The target was a SET domain-containing protein from a bacterium of the Terrabacteria group. Its site was a patch of strands and loops that mixed aromatic and charged side chains, and the binder was an antibody Fv.

Target sequence: MRIIYIKDTGKYGRGIYAACDIKKGEFIEEAPLIVIPKDEWKQMRKSILSNYVFQWGEHKAIALGYGSLYNHSYTPNARYHTNVDNCTILFYAFSDIKTGDEITVNYNGDPYDNSPLWFDVID

Starting design: VH: EVKLEESGGGLVQPGGSMKLSCVASGFDFGKAEYNWVRQSPEKGLEWVAEIMSKNDKPVTYYAESVKGRFTISSDKSKRSVYLQMNNLRAEDTGIYFCSLERGPLPYWGQGTLVTVSS VL: QAVVTQESALTTSPGETVTLTCRSSTGDVYQLALLNWVQEKPDHLFTGLIGGISNRVPGVPARFSGSLIGDKAALTITGAQTDDEAIYFCALIYSSQMVFGGGTKLTVL

The two are predicted to dock like this:
Amino acid sequence: MRIIYIKDTGKYGRGIYAACDIKKGEFIEEAPLIVIPKDEWKQMRKSILSNYVFQWGEHKAIALGYGSLYNHSYTPNARYHTNVDNCTILFYAFSDIKTGDEITVNYNGDPYDNSPLWFDVID
Amino acid sequence: EVKLEESGGGLVQPGGSMKLSCVASGFDFGKAEYNWVRQSPEKGLEWVAEIMSKNDKPVTYYAESVKGRFTISSDKSKRSVYLQMNNLRAEDTGIYFCSLERGPLPYWGQGTLVTVSS
Amino acid sequence: QAVVTQESALTTSPGETVTLTCRSSTGDVYQLALLNWVQEKPDHLFTGLIGGISNRVPGVPARFSGSLIGDKAALTITGAQTDDEAIYFCALIYSSQMVFGGGTKLTVL
């Protein structure tokens, strides 16, 4: 049984939601990546993909599974870590998440980083 | 430089109360997760409580052994984290450390001794 | 409930490479990603070394490194010094709680 599900948020299109209570520090998902080399990204950056990419060194990446569908928040309840060797992103609960809560991350990587992002934020 | 300075420890009788303080400096106070950790010969290092001060409401967590007796709190204007300890027991004796995580990075204070003895 | 297990003691010599390990009783390798290493010296002087498997705290010497080896987190000291004689603890998060290992006493002779 998956601990997360997709739901239409009304504001952001789709978002990822908790199907059960998730404790702080609990593992949510390991998402494999499609890495987009810097030179290839130049040709794609004006596409819808710009709303779904992660930074990956000097490159960009699309996360598979649900990985690219988490919405951004400057007050996230989840965080992610990169696994460069496996080319994956691992998602963890940053604080306790209740059943039915939307799961959000800060796309700056650091949950405390209030820097502007490269895409429009509805918060 | 990140610095944590604990204070408020001392001798207290069983059933008594005590409040510990931790002053944090060298970074944005609201951008860390703060913990109290205690050390004793019998139990080694034991996590006590955590406060996450970034959100509009602080989020707190407690070890089962201290729930209902201890309260962690913070005051951003004083760059301080507190541990209110009530109904103290002999097994609460130990050196109490303030620690934090800034991103993945752990930092520790120097500790303050709490002795619960008749 | 999680139990974090470390070697109780290790002995090494100056210049040698020594590896300390940390394992969770849950066997959940994903929990090791949040693992920290901290050093205790006399008198109860704690210094954070490594966070999130391999991220070195600024000012910590490069001879300290963190990694995963199978189902264990590892702290490796490459070229141990007599000043590295200390107790080393690991800590991870389980069920919203931080859990410490028992510590490894490293002796450098």

Numbering is sequential along each chain, with no antibody scheme applied. Binder residues are marked VH or VL, and unmarked residues belong to the target. All structures and binding changes were computed predictions, and none was measured.

At the start, target K24 formed a salt bridge with VH E50 and was surrounded by VH M52, VH Y61, VL I93 and VL S96. VH K31 and VH E33 met target Y112, while CDR-L1 lay across target F27, E30, H81, L90 and Y92.

The first variant combined VH A32->L with VL L34->K, and predicted target engagement fell far below that of the starting design. VH A32, in CDR-H1, had only grazed Y112, while VL L34, in CDR-L1, had rested against G25 and H81. The variant could not be placed reliably on the target. Crowding by leucine or partial burial of the lysine charge may have been responsible, but the two could not be separated. Both mutations were dropped.

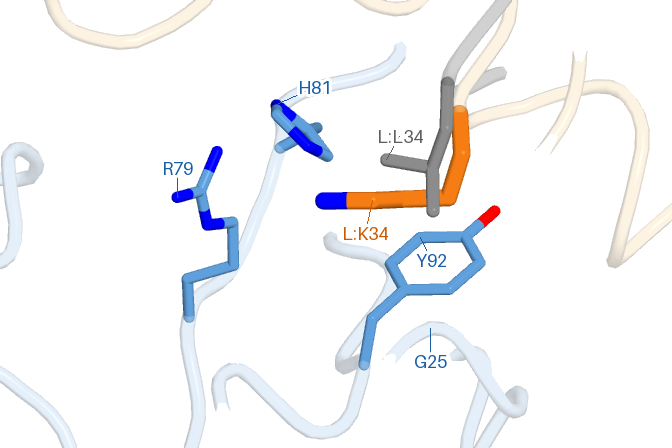
VL L34->K near target G25, R79, H81 and Y92, with the old side chain gray, the new one orange and target residues blue. Only one of the repeated predictions is pictured each time, with dashes for its possible hydrogen bonds; a bond that most other predictions lack is treated as absent in the text.

With VH E33->Y, the binder was predicted to rank far below the starting design. This CDR-H1 glutamate had lain against F94 and Y112 and hydrogen-bonded to the latter. No dependable binding geometry emerged with tyrosine. Aromatic neighbors might seem to invite another ring, but it probably could not reproduce the fit of the smaller carboxylate. The glutamate stayed.

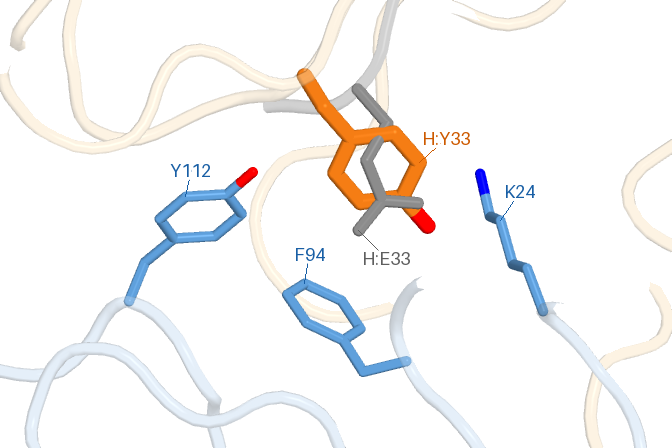
VH E33->Y with target K24, F94 and Y112.

In the VL I93->W variant, the modelled interaction with the target was strengthened. Isoleucine at this CDR-L3 position had touched K24 and G25, whereas tryptophan touched only K24. The gain may have come from the quality of that contact, since a broad indole suits the long aliphatic stem of a lysine. This became the best design so far.

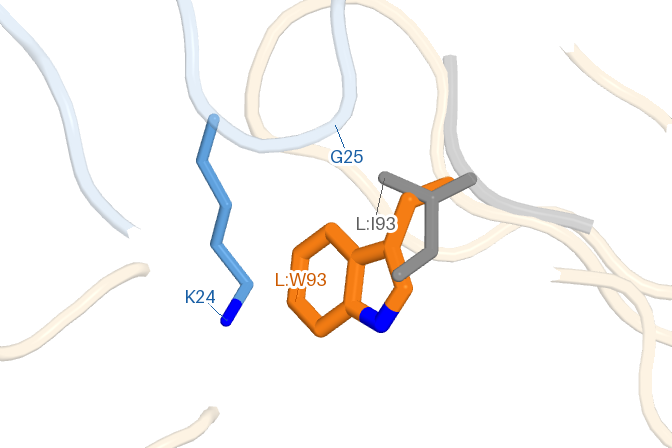
VL I93->W beside target K24 and G25.

Adding VH P104->Y and VL S95->R together improved predicted engagement again. In CDR-H3, the proline had made no steady contact, but tyrosine reached R79 and H81 and hydrogen-bonded to the Y80 backbone. In CDR-L3, the serine had only skimmed K23, K24 and E26, while arginine lay along K23 and E26 and formed a salt bridge with E26. Both longer side chains found plausible partners, so neither could take the credit alone. Both were carried forward.

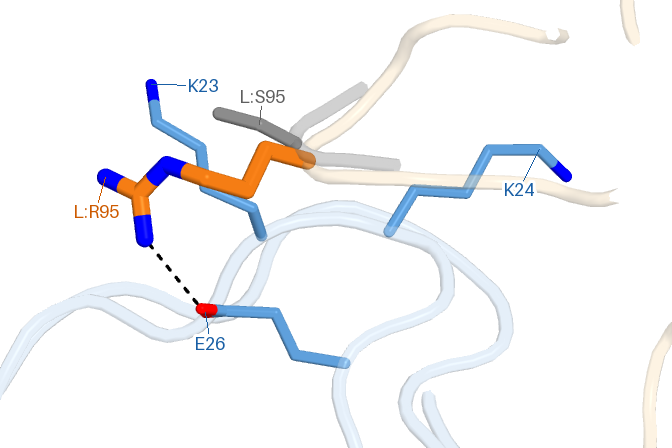
VL S95->R with target K23, K24 and E26.

With VL M98->K, the binder likely ranked above the best design so far. Neither side chain at this CDR-L3 position made steady contact with the target, and elsewhere VL L34 lost its contact with H81. The contacts did not explain the improvement. The lysine was kept.

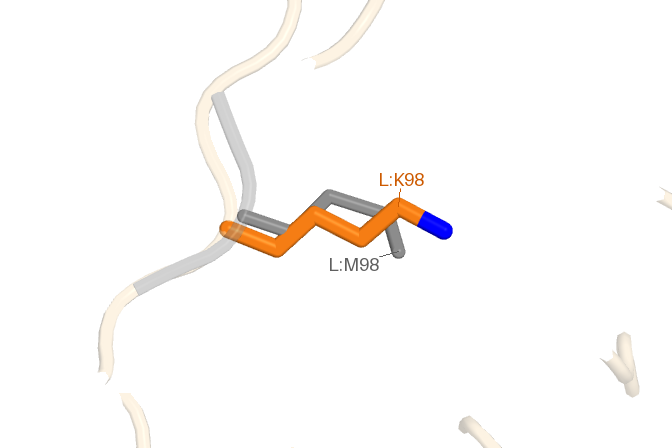
VL M98->K, with no target residue close enough to be drawn.

In the VL S96->I variant, the predicted interaction was greatly weakened. This CDR-L3 serine had touched K23 and hydrogen-bonded to both the K24 backbone and D96. With isoleucine, the complex could not be modelled with confidence. A branched hydrocarbon has no hydroxyl to offer, and its bulk probably disturbed the close approach of the two backbones. Serine was retained.

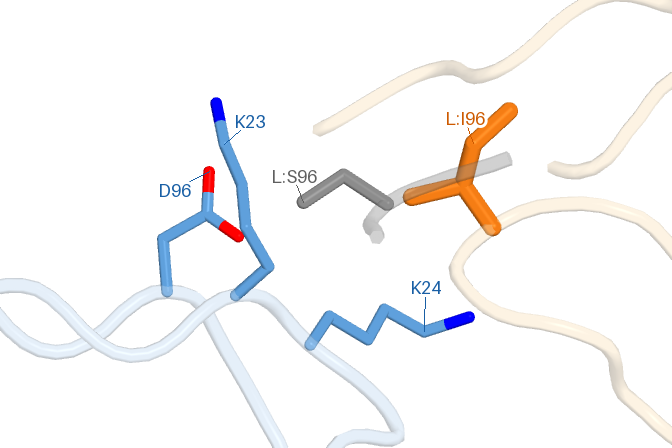
VL S96->I with target K23, K24 and D96.

VL W93->R reduced predicted engagement relative to the best design so far. Arginine touched K24, as tryptophan had, and also G25, but it brought a positive charge close to the lysine. Contacts shifted elsewhere too: VH E33 gained a salt bridge with K24 while losing its packing against Y112, and VH Y61 lost its hydrogen bond to the D96 backbone. Charge repulsion and loss of the indole were plausible causes, and tryptophan stayed.

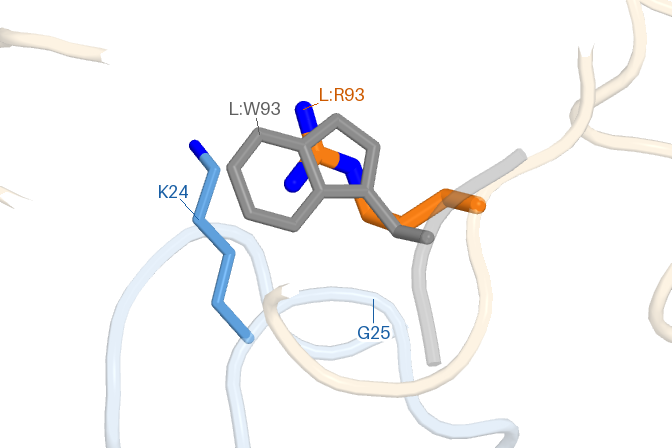
VL W93->R beside target K24 and G25.

With VH S53->W and VH Y104->W, the binder was expected to rank alongside the best design so far. The CDR-H2 serine had been at the margin of Y112, and its replacement found no steady partner. VH Y104, which by then lay against R79 and hydrogen-bonded to it, gave way to a ring that touched R79 and H81 without that bond. New hydrogen bonds from VH K31 to the Y112 backbone and from VH N55 to T75 brought no net benefit. Neither mutation was adopted.

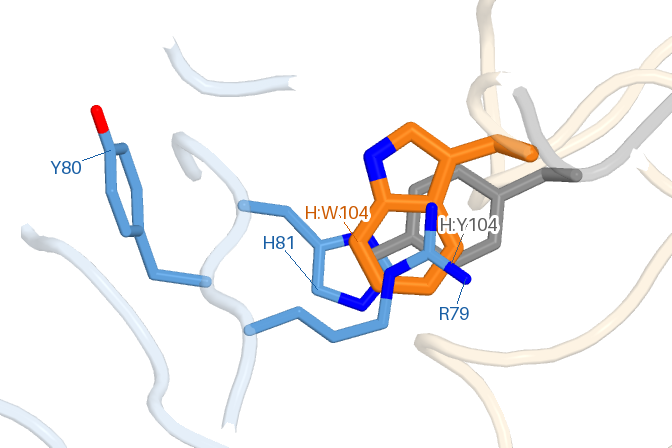
VH Y104->W with target R79, Y80 and H81.

In the VH N55->T variant, the computed interaction was preserved. The CDR-H2 asparagine had only brushed T75, and threonine made no steady contact. Exchanging small polar residues at the rim apparently mattered little, and asparagine remained.

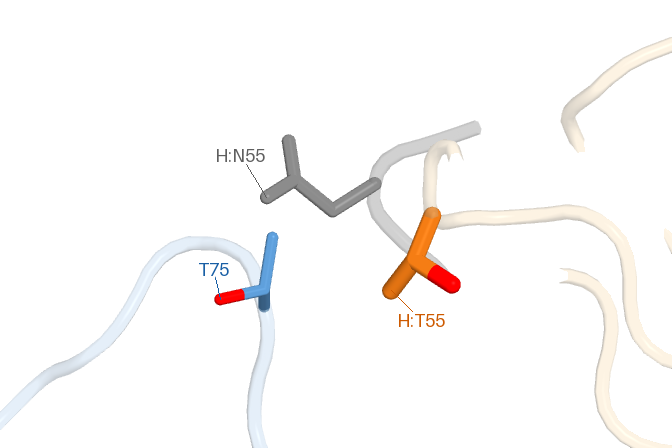
VH N55->T near target T75.

VH K54->R left predicted engagement comparable to the best design so far. This CDR-H2 lysine had been in only faint contact with T75 and P76. Arginine kept the charge, hydrogen-bonded to the P76 backbone and leaned against F94. These additions may have been too exposed to water to count for much, and the mutation was not taken up.

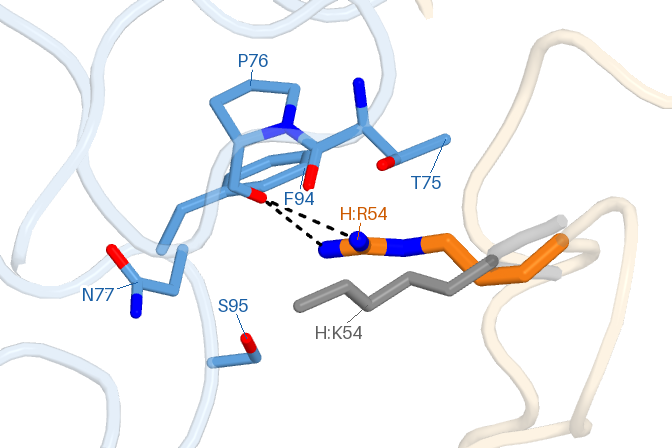
VH K54->R with target T75, P76, N77, F94 and S95.

With VL Y30->F and VL G52->D, the binder likely ranked below the best design so far. Phenylalanine kept the tyrosine's packing against F27, E30 and L90, but lost the hydrogen bond to E30 and the backbone hydrogen bond to Y92. In CDR-L2, where glycine had scarcely reached H81, aspartate formed a salt bridge with R79. Meanwhile VH Y104 lost its hydrogen bond to R79, and VL S96 lost one to the K24 backbone. The new charge pair seemingly did not offset these losses, though neither mutation was tested alone. Both were discarded.

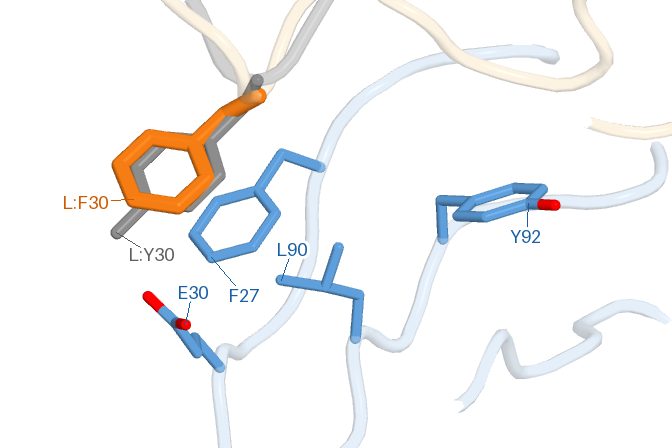
VL Y30->F with target F27, E30, L90 and Y92.

In the VH K31->Y variant, the modelled interaction was weakened. Like the lysine, tyrosine at this CDR-H1 position lay against Y112, and it added a hydrogen bond to N114. VH E33 gained a salt bridge with K24, and the VH Y104 hydrogen bond moved from R79 to the Y80 backbone. These contacts gave no clear reason for the decline, and lysine was kept.

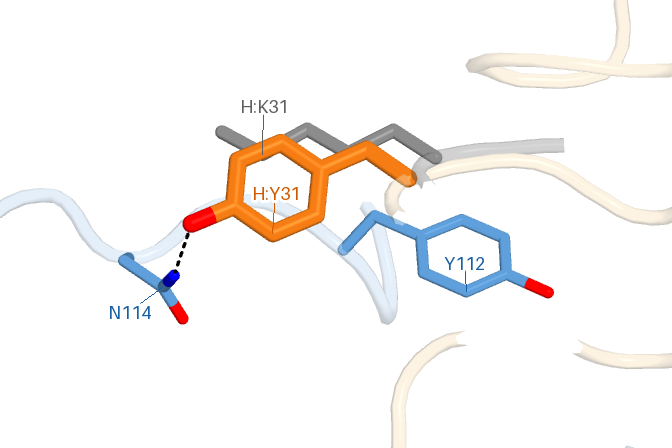
VH K31->Y beside target Y112 and N114.

VH G103->L improved predicted engagement over the best design so far. The CDR-H3 glycine had hardly reached R79, whereas leucine settled against D110, and the neighboring VH R102 gained a salt bridge with that aspartate. Leucine is not an obvious partner for an acid, so it may have helped by restraining the loop and positioning the arginine. The mutation was carried forward.

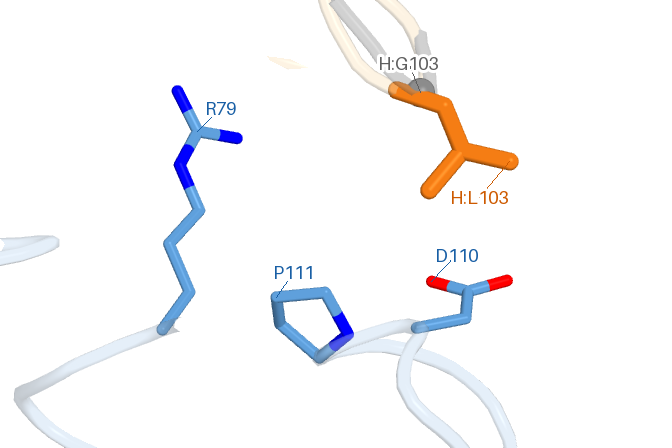
VH G103->L with target R79, D110 and P111.

With VL W93->Y, the binder was predicted to rank below the best design so far. Tyrosine still lay against K24, but nearby VL R95 lost its packing against E26. Aromatic character alone was apparently insufficient, and the larger indole may have better covered the lysine or supported CDR-L3. Tryptophan was retained.

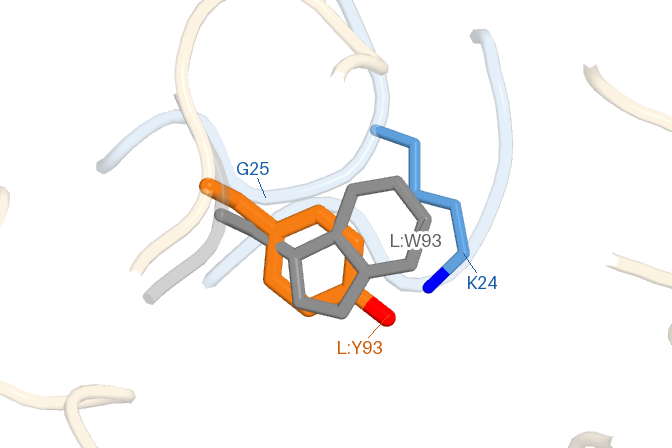
VL W93->Y beside target K24 and G25.

In the VH Y104->L variant, the predicted interaction held about level. Leucine gave up the hydrogen bond to R79 but touched both R79 and H81, while VH M52 lost contact with S95. This suggested that neither the ring nor the hydroxyl was essential here. With no gain from the change, tyrosine stayed.

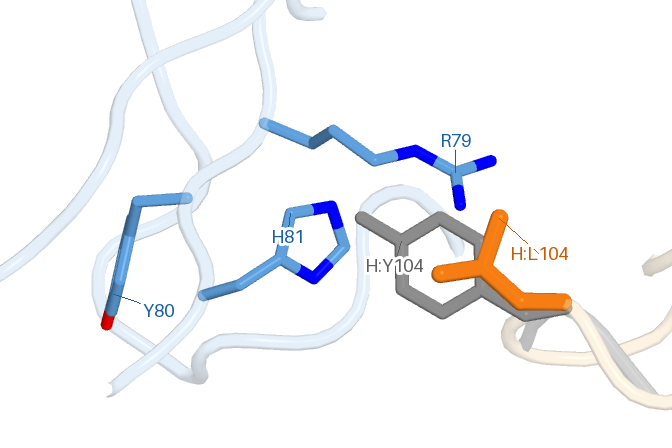
VH Y104->L with target R79, Y80 and H81.

VL Y30->N together with VL A33->S sharply reduced predicted engagement. Asparagine kept the contact with F27 and the backbone hydrogen bond to Y92, but no longer reached E30 or L90. Serine preserved the alanine's contact with Y92 and added a hydrogen bond to it. Losing the ring's coverage was the likelier cause, although the serine's effect was not isolated. Neither mutation was kept.

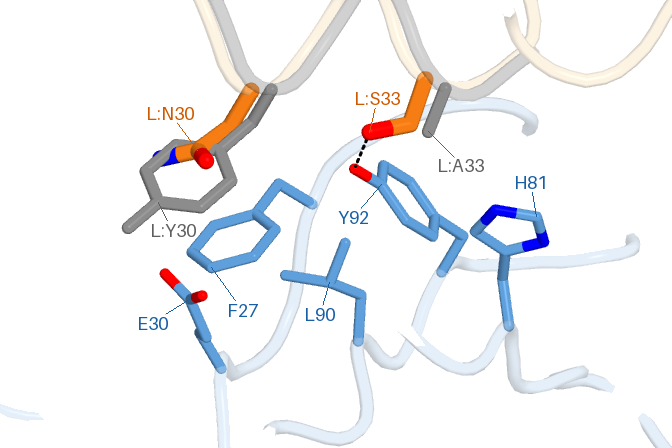
VL Y30->N and VL A33->S with target F27, E30, H81, L90 and Y92.

The best design overall carried VH G103->L, VH P104->Y, VL I93->W, VL S95->R and VL M98->K. It was predicted to bind far better than the starting design, with moderate confidence in the modelled interface.

Final design: VH: EVKLEESGGGLVQPGGSMKLSCVASGFDFGKAEYNWVRQSPEKGLEWVAEIMSKNDKPVTYYAESVKGRFTISSDKSKRSVYLQMNNLRAEDTGIYFCSLERLYLPYWGQGTLVTVSS VL: QAVVTQESALTTSPGETVTLTCRSSTGDVYQLALLNWVQEKPDHLFTGLIGGISNRVPGVPARFSGSLIGDKAALTITGAQTDDEAIYFCALWYRSQKVFGGGTKLTVL

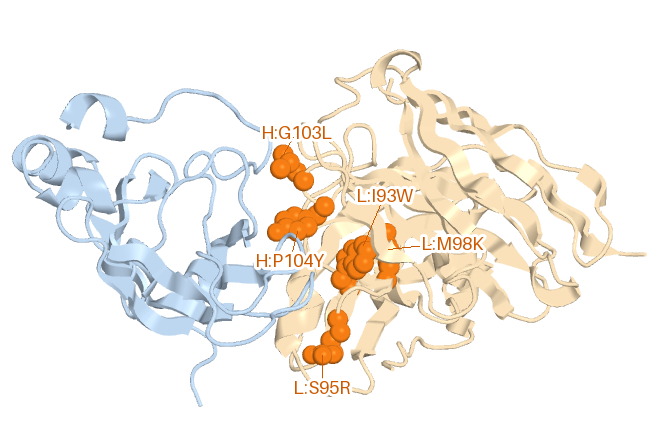
The whole final complex, with the target pale blue, the binder pale orange and side chains that differ from the start shown as orange spheres.

The predictions favored a binder built around target K24, with tryptophan at VL 93 against the lysine and a small polar serine at VL 96 bonding to its backbone and to D96. VH E50 supplied the countercharge and VH M52 and VH Y61 added packing, though these were never varied. On the flanks, the favored designs kept glutamate at VH 33 against F94 and Y112, lysine at VH 31, and tyrosine at VL 30 spanning F27, E30 and L90. The evidence for that tyrosine came only from paired mutations.

The modelled gains lay in the CDR3 loops. The target's acidic residues were met by arginines, E26 by VL R95 and D110 by VH R102, with leucine favored over glycine at VH 103. VH 104 accepted tyrosine or leucine against R79, and probably tryptophan. Lysine was favored at VL 98 for no evident reason, while the changes tried at VH 53 to 55 offered little.

The predictions argued against a bulky ring at VH 33, a branched hydrophobe at VL 96, a positive charge or smaller ring at VL 93, and the pairing of VH L32 with VL K34. They also gave no support to trading away established contacts for an extra hydrogen bond or salt bridge elsewhere.